# Design review: a nanobody against a RelE/ParE family toxin

The target was a type II toxin-antitoxin system RelE/ParE family toxin from Streptomycetaceae: MTAEWYILLEEDTRETRRAEGVELRLHRWTLVATQHIDGDEAQAAAAAEKLALRHAPAVLARHARPGDTPARHAFLTQDGGWVVLVKQRHRECHIRVTTARLIHTQEEKEAPPKSFKEKLRSALEDPQPPEPASRPWKPGGET

The starting nanobody was: EVQLVESGGGVVQPGGSLRLSCVASRISFSISYMAWYRQTPGNQRDWLATIYNTGKKEYADSVKGRFTVSRDNAKNTVYLQMNSLRPEDTALYYCRDDVFGYWGQGTLVTVSS

In silico complex, binder last:
């Protein structure tokens, strides 16, 4: 079986939430891209390196001014993944870039709408969680 | 499969203008650096312009002031607006994803009187 190699790009976006009157600062790792690589593991690793050395996170780019050069430390971990620290204008973003094999896919399917008779029978037997609305979902927000 | 498809090439007189388009599919376009290159017979591909995922633009000196690169992430498309064309601009024009290294097949631009 030919492996389906991907690059996974994650960014640490900050989230502030108030819970019971307390302000919490949360680290939220967001999978911002999944990118198929035509080729083998070595080609995926090379692409991951380029991304780790070059990616400009959107959270920092929105505040960039002409001529800015962000600080960047790109670490290659012993497992072959990348951890990248990017800092600009007193803002910091952490990035992970990894290679991965796609092993399984399953497309979302909604169950057929229940008839009135079936809805009545279900309501009398056991309540169930609402079924989610069907819509396309792609990791990383690609269209 | 990842595909980059250029279009908009053609024949134009010196001083004329053309707008090239490159549509990407199956690529994480919003994080990619998109670039334009051109090639004449017997030569290597020359870099012309890059537009970064941030919108920052860079140009080769040979085209600065005449060419403008832009992108539309909603359409997965990068553009090259070429103005004040000269006969030496005659070439096969390629778009490239500079992050992942994918190339289009090219679109021919001919500038002749």
């Amino acid at each position: 079986m030919t492996a389906e190699w991907y690059i996974l790009l994650e960014e640490d976006t900050r989230e502030t939430r108030r819970a019971e009157g307390v302000e919490l600062r949360l680290h939220r790792w967001t999978l911002v891209a999944t990118q198929h690589i035509d080729g083998d593991e070595a080609q995926a690793a090379a692409a991951a390196e380029k991304l780790a050395l070059r990616h400009a996170p959107a959270v920092l780019a929105r505040h960039a001014r002409p001529g800015d050069t962000p600080a960047r430390h790109a670490f290659l971990t012993q497992d072959g993944g990348w951890v990248v620290l990017v800092k600009q204008r007193h803002r910091e973003c952490h990035i992970r870039v990894t290679t991965a094999r796609l092993i399984h896919t399953q497309e979302e399917k909604e169950a057929p709408p229940k008839s009135f008779k079936e809805k009545l029978r279900s309501a009398l037997e056991d309540p169930q969680p609402p079924e989610p609305a069907s819509r396309p979902w792609k990791p990383g927000g690609e269209t | 499969e990842v595909q980059l498809v250029e279009s908009g090439g053609g024949v134009v007189q010196p001083g004329g203008s053309l707008r090239l388009s490159c549509v990407a599919s199956r690529i994480s376009f919003s994080i990619s650096y998109m670039a334009w290159y051109r090639q004449t017979p017997g030569n290597q591909r020359d870099w012309l312009a890059t537009i970064y995922n941030t919108g920052k633009k860079e140009y080769a000196d040979s085209v600065k002031g005449r060419f403008t690169v832009s992108r539309d992430n909603a359409k997965n498309t990068v553009y090259l607006q070429m103005n004040s064309l000269r006969p030496e601009d005659t070439a096969l024009y390629y778009c490239r994803d500079d992050v992942f290294g994918y190339w289009g097949q090219g679109t021919l631009v001919t500038v002749s009187s």

The site on the target combined strand residues (Leu9 and Ala33 to Gln35), a loop carrying Ile37 and Asp38, and a largely helical stretch from Ala47 to Ala61. The binder's CDR1 reached across strand and helix, CDR2 lay by target Ala56 and Ala61, and CDR3 spanned target Leu51 and the Asp38 loop.

All structures were modelled, and every effect on binding described here came from a calculation rather than an experiment. Each round altered the parent sequence, meaning the best design up to that point. Numbering is sequential along each chain, not by an antibody scheme, and residues belong to the binder unless marked as the target's.

## Round 1

The CDR1 substitution p.Arg26Lys was predicted to leave stability about the same and was not kept. Both residues hydrogen-bonded to target Gln35 through their backbone, a contact that need not depend on the side chain.

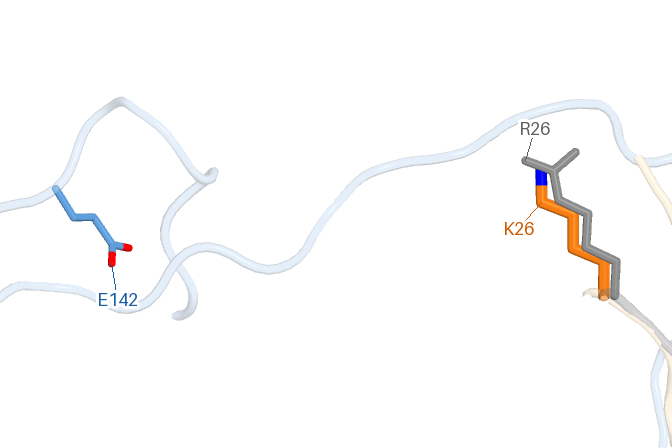
The p.Arg26Lys substitution with target Glu142, showing the old side chain in gray, the new one in orange and the target in blue. Here and below, any dashes link polar atoms that lie close in one sampled model; some don't hold up in repeat predictions, and the text doesn't count them.

## Round 2

Also in CDR1, p.Ser28Val was expected neither to help nor to hurt, so the parent sequence stood. Valine gave up serine's side-chain hydrogen bonds to target Thr34 and Gln35 but kept the backbone bond to the latter. It also rested against target Ala33, which Ile31 no longer touched. Nonpolar contact may have offset the lost bonds.

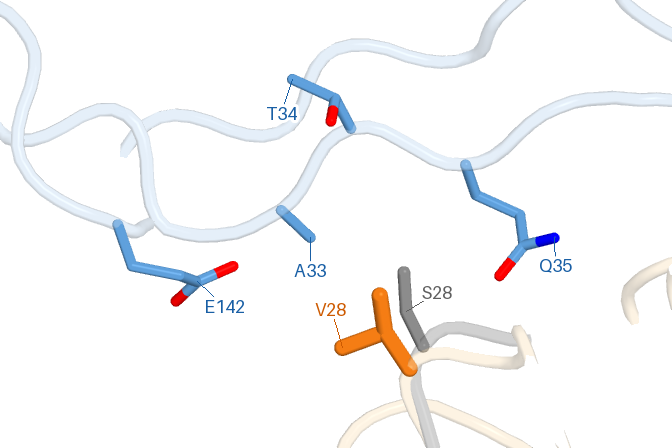
The p.Ser28Val substitution beside target Ala33, Thr34 and Gln35.

## Round 3

The pair p.Arg26Lys/p.Thr54Asn made no appreciable difference to predicted binding and was set aside. Lys26 only grazed target Gln35, and CDR2 position 54 exchanged contact with target Ala61 for a faint one with target Ala56. Asp98 gained a backbone hydrogen bond to target Lys50, while Tyr33 lost its bond to target Arg54 and Ile31 left target Ala33. The contacts did not explain why these losses cost so little.

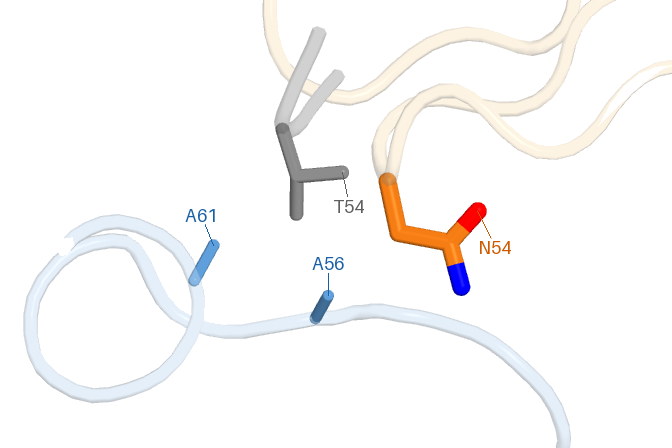
The p.Thr54Asn substitution with target Ala56 and Ala61.

## Round 4

In CDR3, p.Val99Ile was predicted to stabilize the complex and entered the parent sequence. Valine had lain against target Leu51; isoleucine, one carbon larger, kept that contact and reached target Arg54 too. Arginine has a nonpolar stem, so the gain plausibly came from burying more of the helix surface.

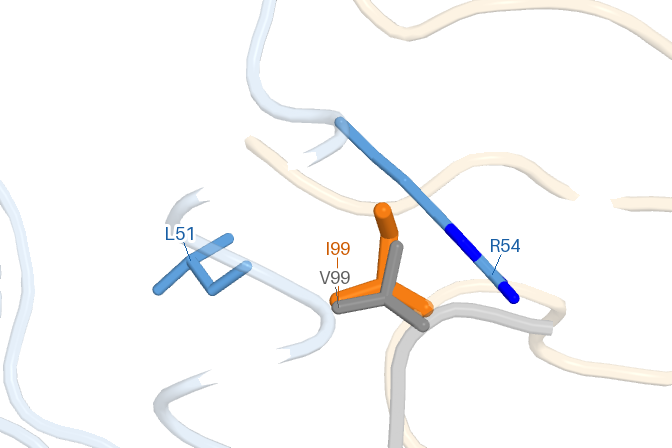
The p.Val99Ile substitution with target Leu51 and Arg54.

## Round 5

The CDR2 pair p.Thr50Glu/p.Thr54Val was expected to help, and both substitutions were carried forward. Thr50 had made no lasting contact, whereas Glu50 formed a salt bridge with target Arg54. Val54, with a methyl in place of threonine's hydroxyl, touched target Ala56 as well as Ala61. The backbone hydrogen bond from Asp98 moved from target Arg54 to target Lys50. Both new side chains suited their neighbours, but their contributions were not separated.

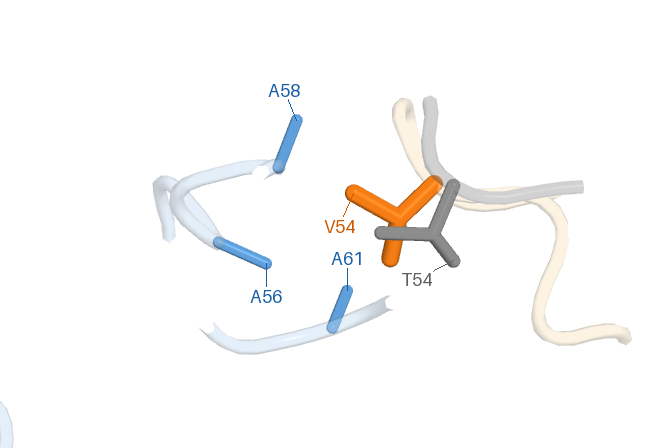
The p.Thr54Val substitution among target Ala56, Ala58 and Ala61.

## Round 6

With p.Ile31Leu/p.Asp98Glu, the complex was predicted to be destabilized, and the pair was dropped. In CDR1, Ile31 had bridged target Leu9, Ala33, Leu51 and His55; leucine held only the first two. In CDR3, Glu98 lost the backbone bond to target Lys50. Leucine branches farther from the backbone and may have fitted this largely nonpolar patch less well, though either substitution could have been responsible.

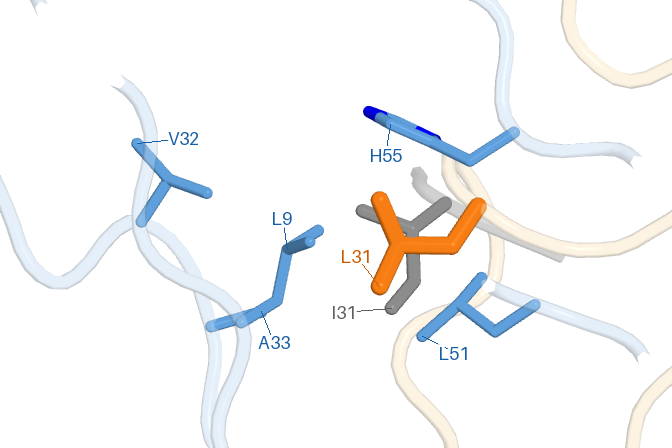
The p.Ile31Leu substitution with target Leu9, Ala33, Leu51 and His55.

## Round 7

The CDR1 substitution p.Tyr33Thr was expected to hurt and was rejected. Tyrosine had lain along target Arg54 and hydrogen-bonded to its backbone. Threonine scarcely reached that residue, suggesting it was too short to supply either interaction.

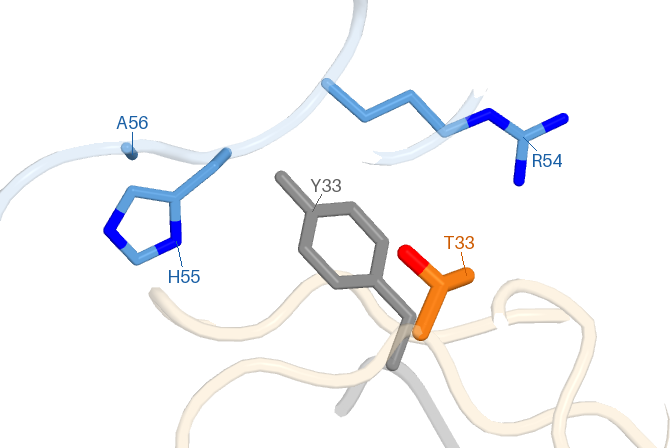
The p.Tyr33Thr substitution beside target Arg54, His55 and Ala56.

## Round 8

Spanning all three CDRs, p.Ile31Pro/p.Tyr33Asp/p.Tyr52Gly/p.Ile99Leu was predicted to destabilize the complex severely and was discarded. The binder shifted: Pro31 touched target Leu51 and Arg54 but neither strand residue, Leu99 moved to target Ala47 and Lys50, and Gly52 had no persistent partner. Arg26 and Ser28 lost hydrogen bonds to the target strand. New contacts, including a salt bridge from Asp33 to target Arg54, apparently could not make up for the disruption.

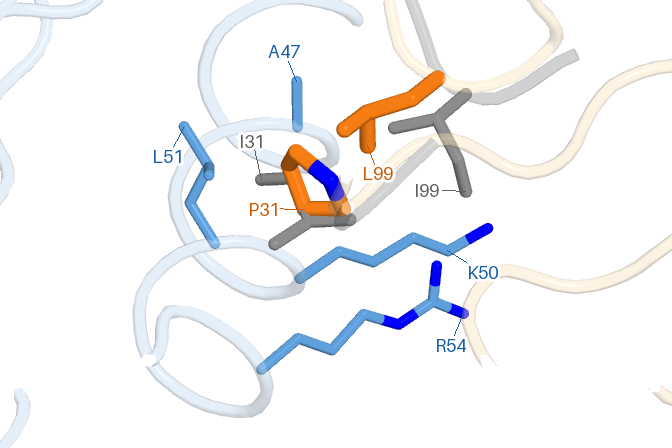
The p.Ile31Pro/p.Ile99Leu substitutions, with the old binder laid onto the new pose, near target Ala47, Lys50, Leu51 and Arg54.

## Round 9

The combination p.Tyr33Phe/p.Glu50Thr/p.Asp98Glu/p.Phe100Leu was expected to hurt, leaving the parent sequence unchanged. Thr50 lost the salt bridge to target Arg54, and Phe33 touched target Arg54 and His55 without tyrosine's hydrogen bond. In CDR3, Glu98 kept its backbone bond, but Leu100 lost target Ile37 and Ile99 lost target Arg54. Despite new hydrogen bonds from Asn53 and Tyr102, a looser hold on that arginine was a plausible cause.

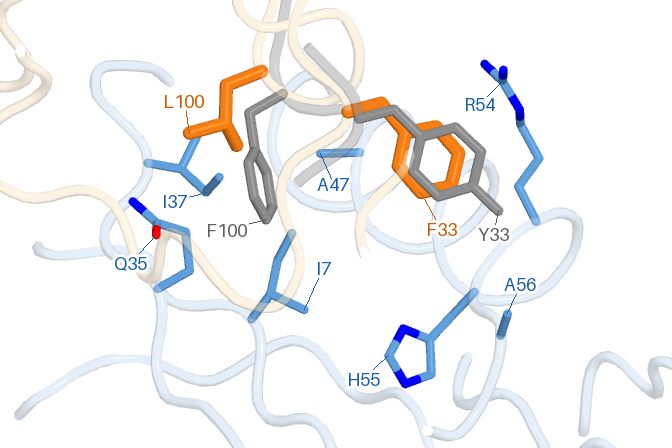
The p.Tyr33Phe/p.Phe100Leu substitutions with target Gln35, Ile37, Arg54 and His55.

## Round 10

For p.Ser30Asp/p.Glu50His, the prediction was a destabilized complex, and neither was retained. CDR1 position 30 had no consistent target contact before or after, while His50 lost the salt bridge to target Arg54. Histidine cannot supply a negative charge, which made it the likelier cause, although Asp30 was not tested alone.

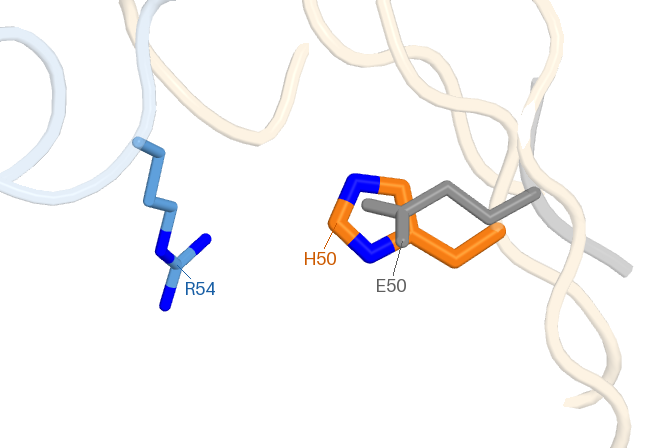
The p.Glu50His substitution with target Arg54.

## Round 11

The CDR1 pair p.Ser28Val/p.Ser32Met was predicted to be roughly neutral and was not adopted. Val28 again traded side-chain hydrogen bonds for contact with target Ala33. Met32 brushed target Gln35, where serine had made no regular contact, and Asp98 gained a backbone bond to target Arg54. These small changes appeared to balance.

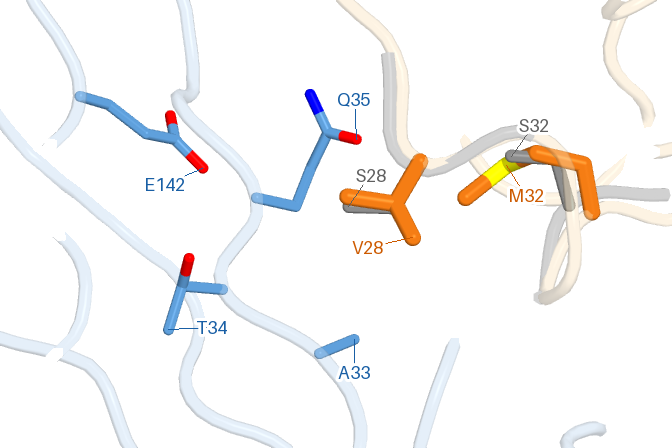
The p.Ser28Val/p.Ser32Met substitutions near target Ala33, Thr34 and Gln35.

## Round 12

The set p.Ser28Gln/p.Ser30Gly/p.Ile31Thr/p.Tyr52Phe, in CDR1 and CDR2, was expected to hurt greatly and was dropped. The binder could not be placed reliably, so its new contacts were unknown. Polar threonine may have suited Ile31's nonpolar patch poorly, and glycine may have loosened CDR1, but neither effect was isolated.

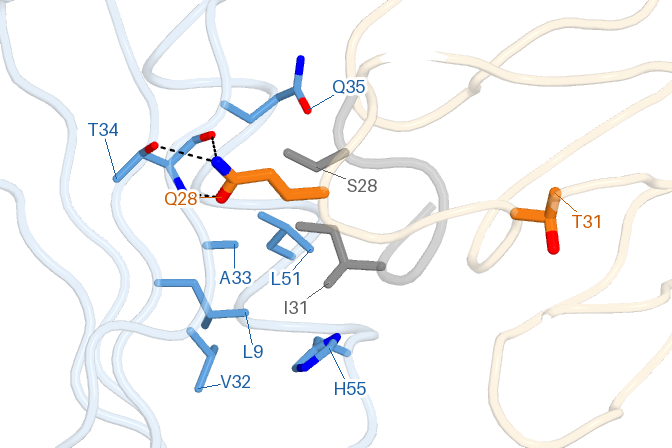
The p.Ser28Gln/p.Ile31Thr substitutions with target Leu9, Ala33, Gln35, Leu51 and His55.

## Round 13

Together, p.Arg26Tyr/p.Tyr102Thr were predicted to destabilize the complex sharply, and the parent sequence stood. Arg26 had made a backbone hydrogen bond to target Gln35, while Tyr102 in CDR3 had leaned on target Asp38 and bonded to its backbone. Threonine may have been too short to do likewise, but no trustworthy arrangement emerged to show which substitution mattered.

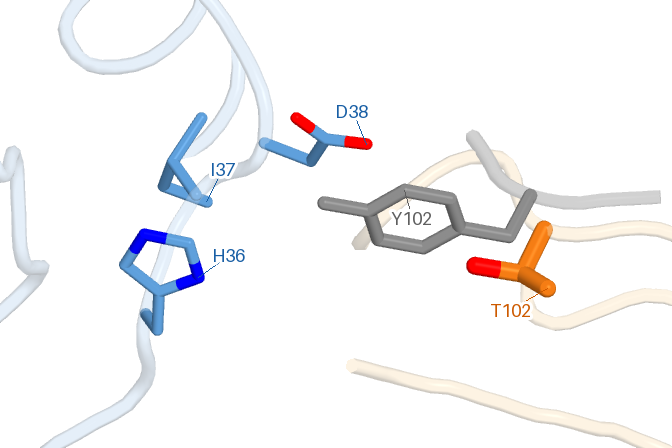
The p.Tyr102Thr substitution beside target His36, Ile37 and Asp38.

## Round 14

On its own, p.Ile99Ser was expected to hurt badly and was rejected. Isoleucine's contacts with target Leu51 and Arg54 gave way to a glancing one with target Lys50. Alongside round 4, this suggested that the helix face called for nonpolar bulk: serine fared poorly, and isoleucine surpassed valine.

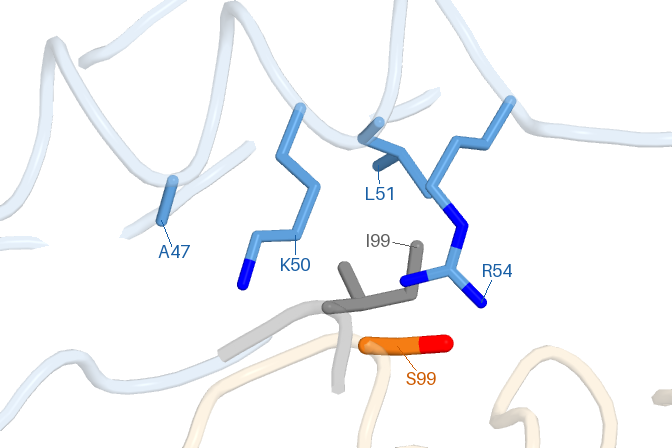
The p.Ile99Ser substitution with target Ala47, Lys50, Leu51 and Arg54.

## Round 15

The pair p.Ser28Val/p.Phe100Leu was predicted to stabilize the complex and joined the parent sequence. Val28 sat against target Ala33 and Gln35, keeping only its backbone hydrogen bond. Leu100 retained target Gln35 but released target Ile37. At target Lys50, Ile99 gained a contact and Asp98 lost its bond. Val28's earlier neutrality pointed toward Leu100 or the pairing, yet Leu100 had also appeared in unfavorable round 9, and the contacts gave no clear explanation.

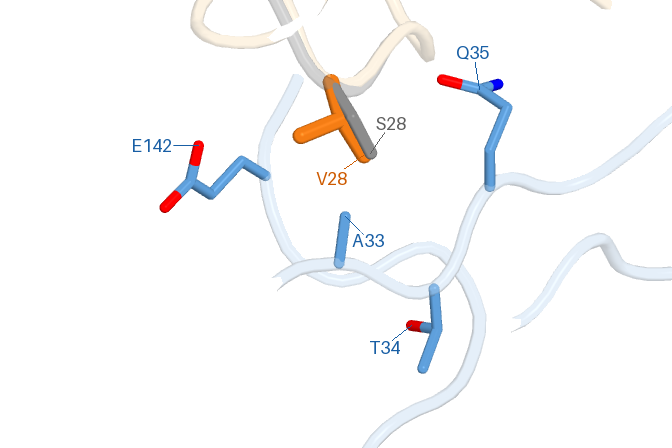
The p.Ser28Val substitution with target Ala33, Thr34 and Gln35.

## Round 16

Across CDR1 and CDR2, p.Ser32Met/p.Tyr33Ile/p.Tyr52Asp/p.Lys56Arg was expected to help, and all four were carried forward. Met32 settled against target Gln35, and Ile33 stayed on target Arg54 without tyrosine's hydrogen bond. Asp52 and Arg56 only skimmed the target, but Asn53 gained a hydrogen bond to target His55 and contact with target Ala56.

Meanwhile Arg26 lost its bond to target Gln35, Ile99 left target Arg54, and Tyr102 no longer leaned on target Asp38, which the similarly charged Glu1 approached. The gains presumably outweighed these costs, though no single substitution could be credited.

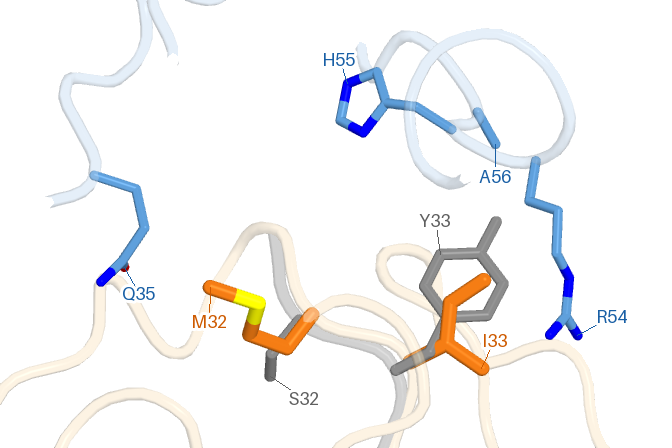
The p.Ser32Met/p.Tyr33Ile substitutions with target Gln35, Arg54, His55 and Ala56.

## Round 17

The set p.Met32Ser/p.Ile33Phe/p.Asp52Tyr/p.Ile99Val was predicted to destabilize the complex strongly and was not kept. Ser32 lost target Gln35, Val99 kept target Leu51 but not Lys50, and Asn53 no longer rested on target Ala56. Phe33 touched target Arg54 and His55, Tyr52 remained marginal, and Arg26 and Tyr102 regained earlier contacts. The return to valine probably contributed, given round 4, but need not have explained the whole loss.

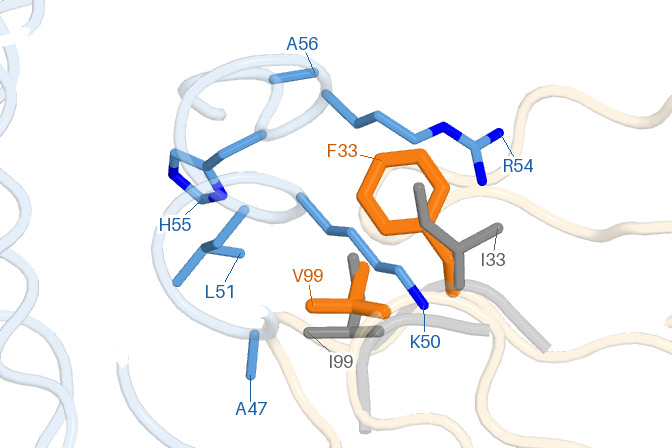
The p.Ile33Phe/p.Ile99Val substitutions with target Lys50, Leu51, Arg54 and His55.

## Round 18

The pair p.Ile31Leu/p.Leu100Tyr was expected to hurt severely and was discarded. Leu31 retained target Ala33 but lost target Leu9, Leu51 and His55. The larger Tyr100 added target Ile37 and Ala47, while Met32 lost target Gln35. As in round 6, Leu31 failed to span the patch, making it a likely, though never isolated, cause.

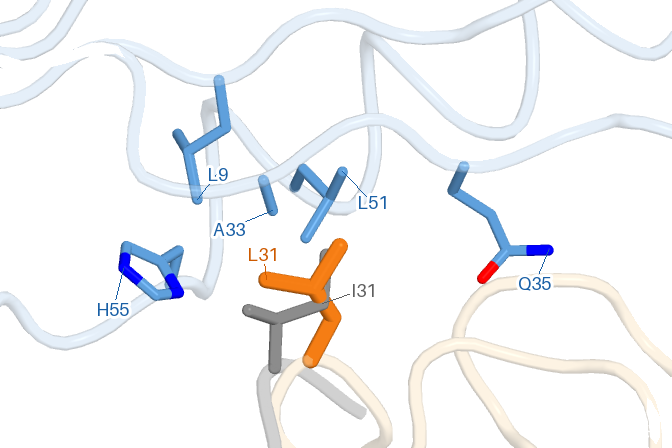
The p.Ile31Leu substitution among target Leu9, Ala33, Gln35, Leu51 and His55.

## The resulting design

The best design came from round 16 and included the substitutions from rounds 4, 5 and 15. Its interface was modelled with confidence, and its complex was predicted to be far more stable than the starting one.

Its sequence was: EVQLVESGGGVVQPGGSLRLSCVASRIVFSIMIMAWYRQTPGNQRDWLAEIDNVGRKEYADSVKGRFTVSRDNAKNTVYLQMNSLRPEDTALYYCRDDILGYWGQGTLVTVSS

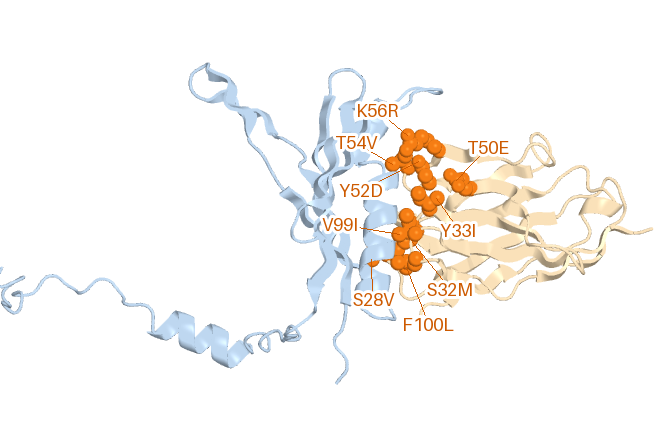
The whole final complex, with the target in pale blue, the binder in pale orange and side chains that differ from the start as orange spheres.

## What this target wants from a binder

The predictions favored isoleucine at position 31, bridging target Leu9, Ala33, Leu51 and His55, and at position 99, against the target helix around Leu51. At target Arg54 they favored a negative charge from Glu50 and a substantial side chain, such as isoleucine or tyrosine, at position 33.

The preferred design also surrounded target Gln35 with the nonpolar Val28, Met32 and Leu100, and placed Val54 by target Ala56 and Ala61, though these substitutions were favorable only in combinations. Asn53 supplied hydrogen bonds to target His55 and Ala56, and Tyr102 to target Asp38.

The clearest things to avoid, by prediction, were small polar residues at positions 33 and 99. Every variant that replaced Ile31, Glu50 or Tyr102 was also disfavored, always alongside other changes. Adding a salt bridge or an aromatic contact did not improve predicted binding when Ile31's link between strand and helix was lost.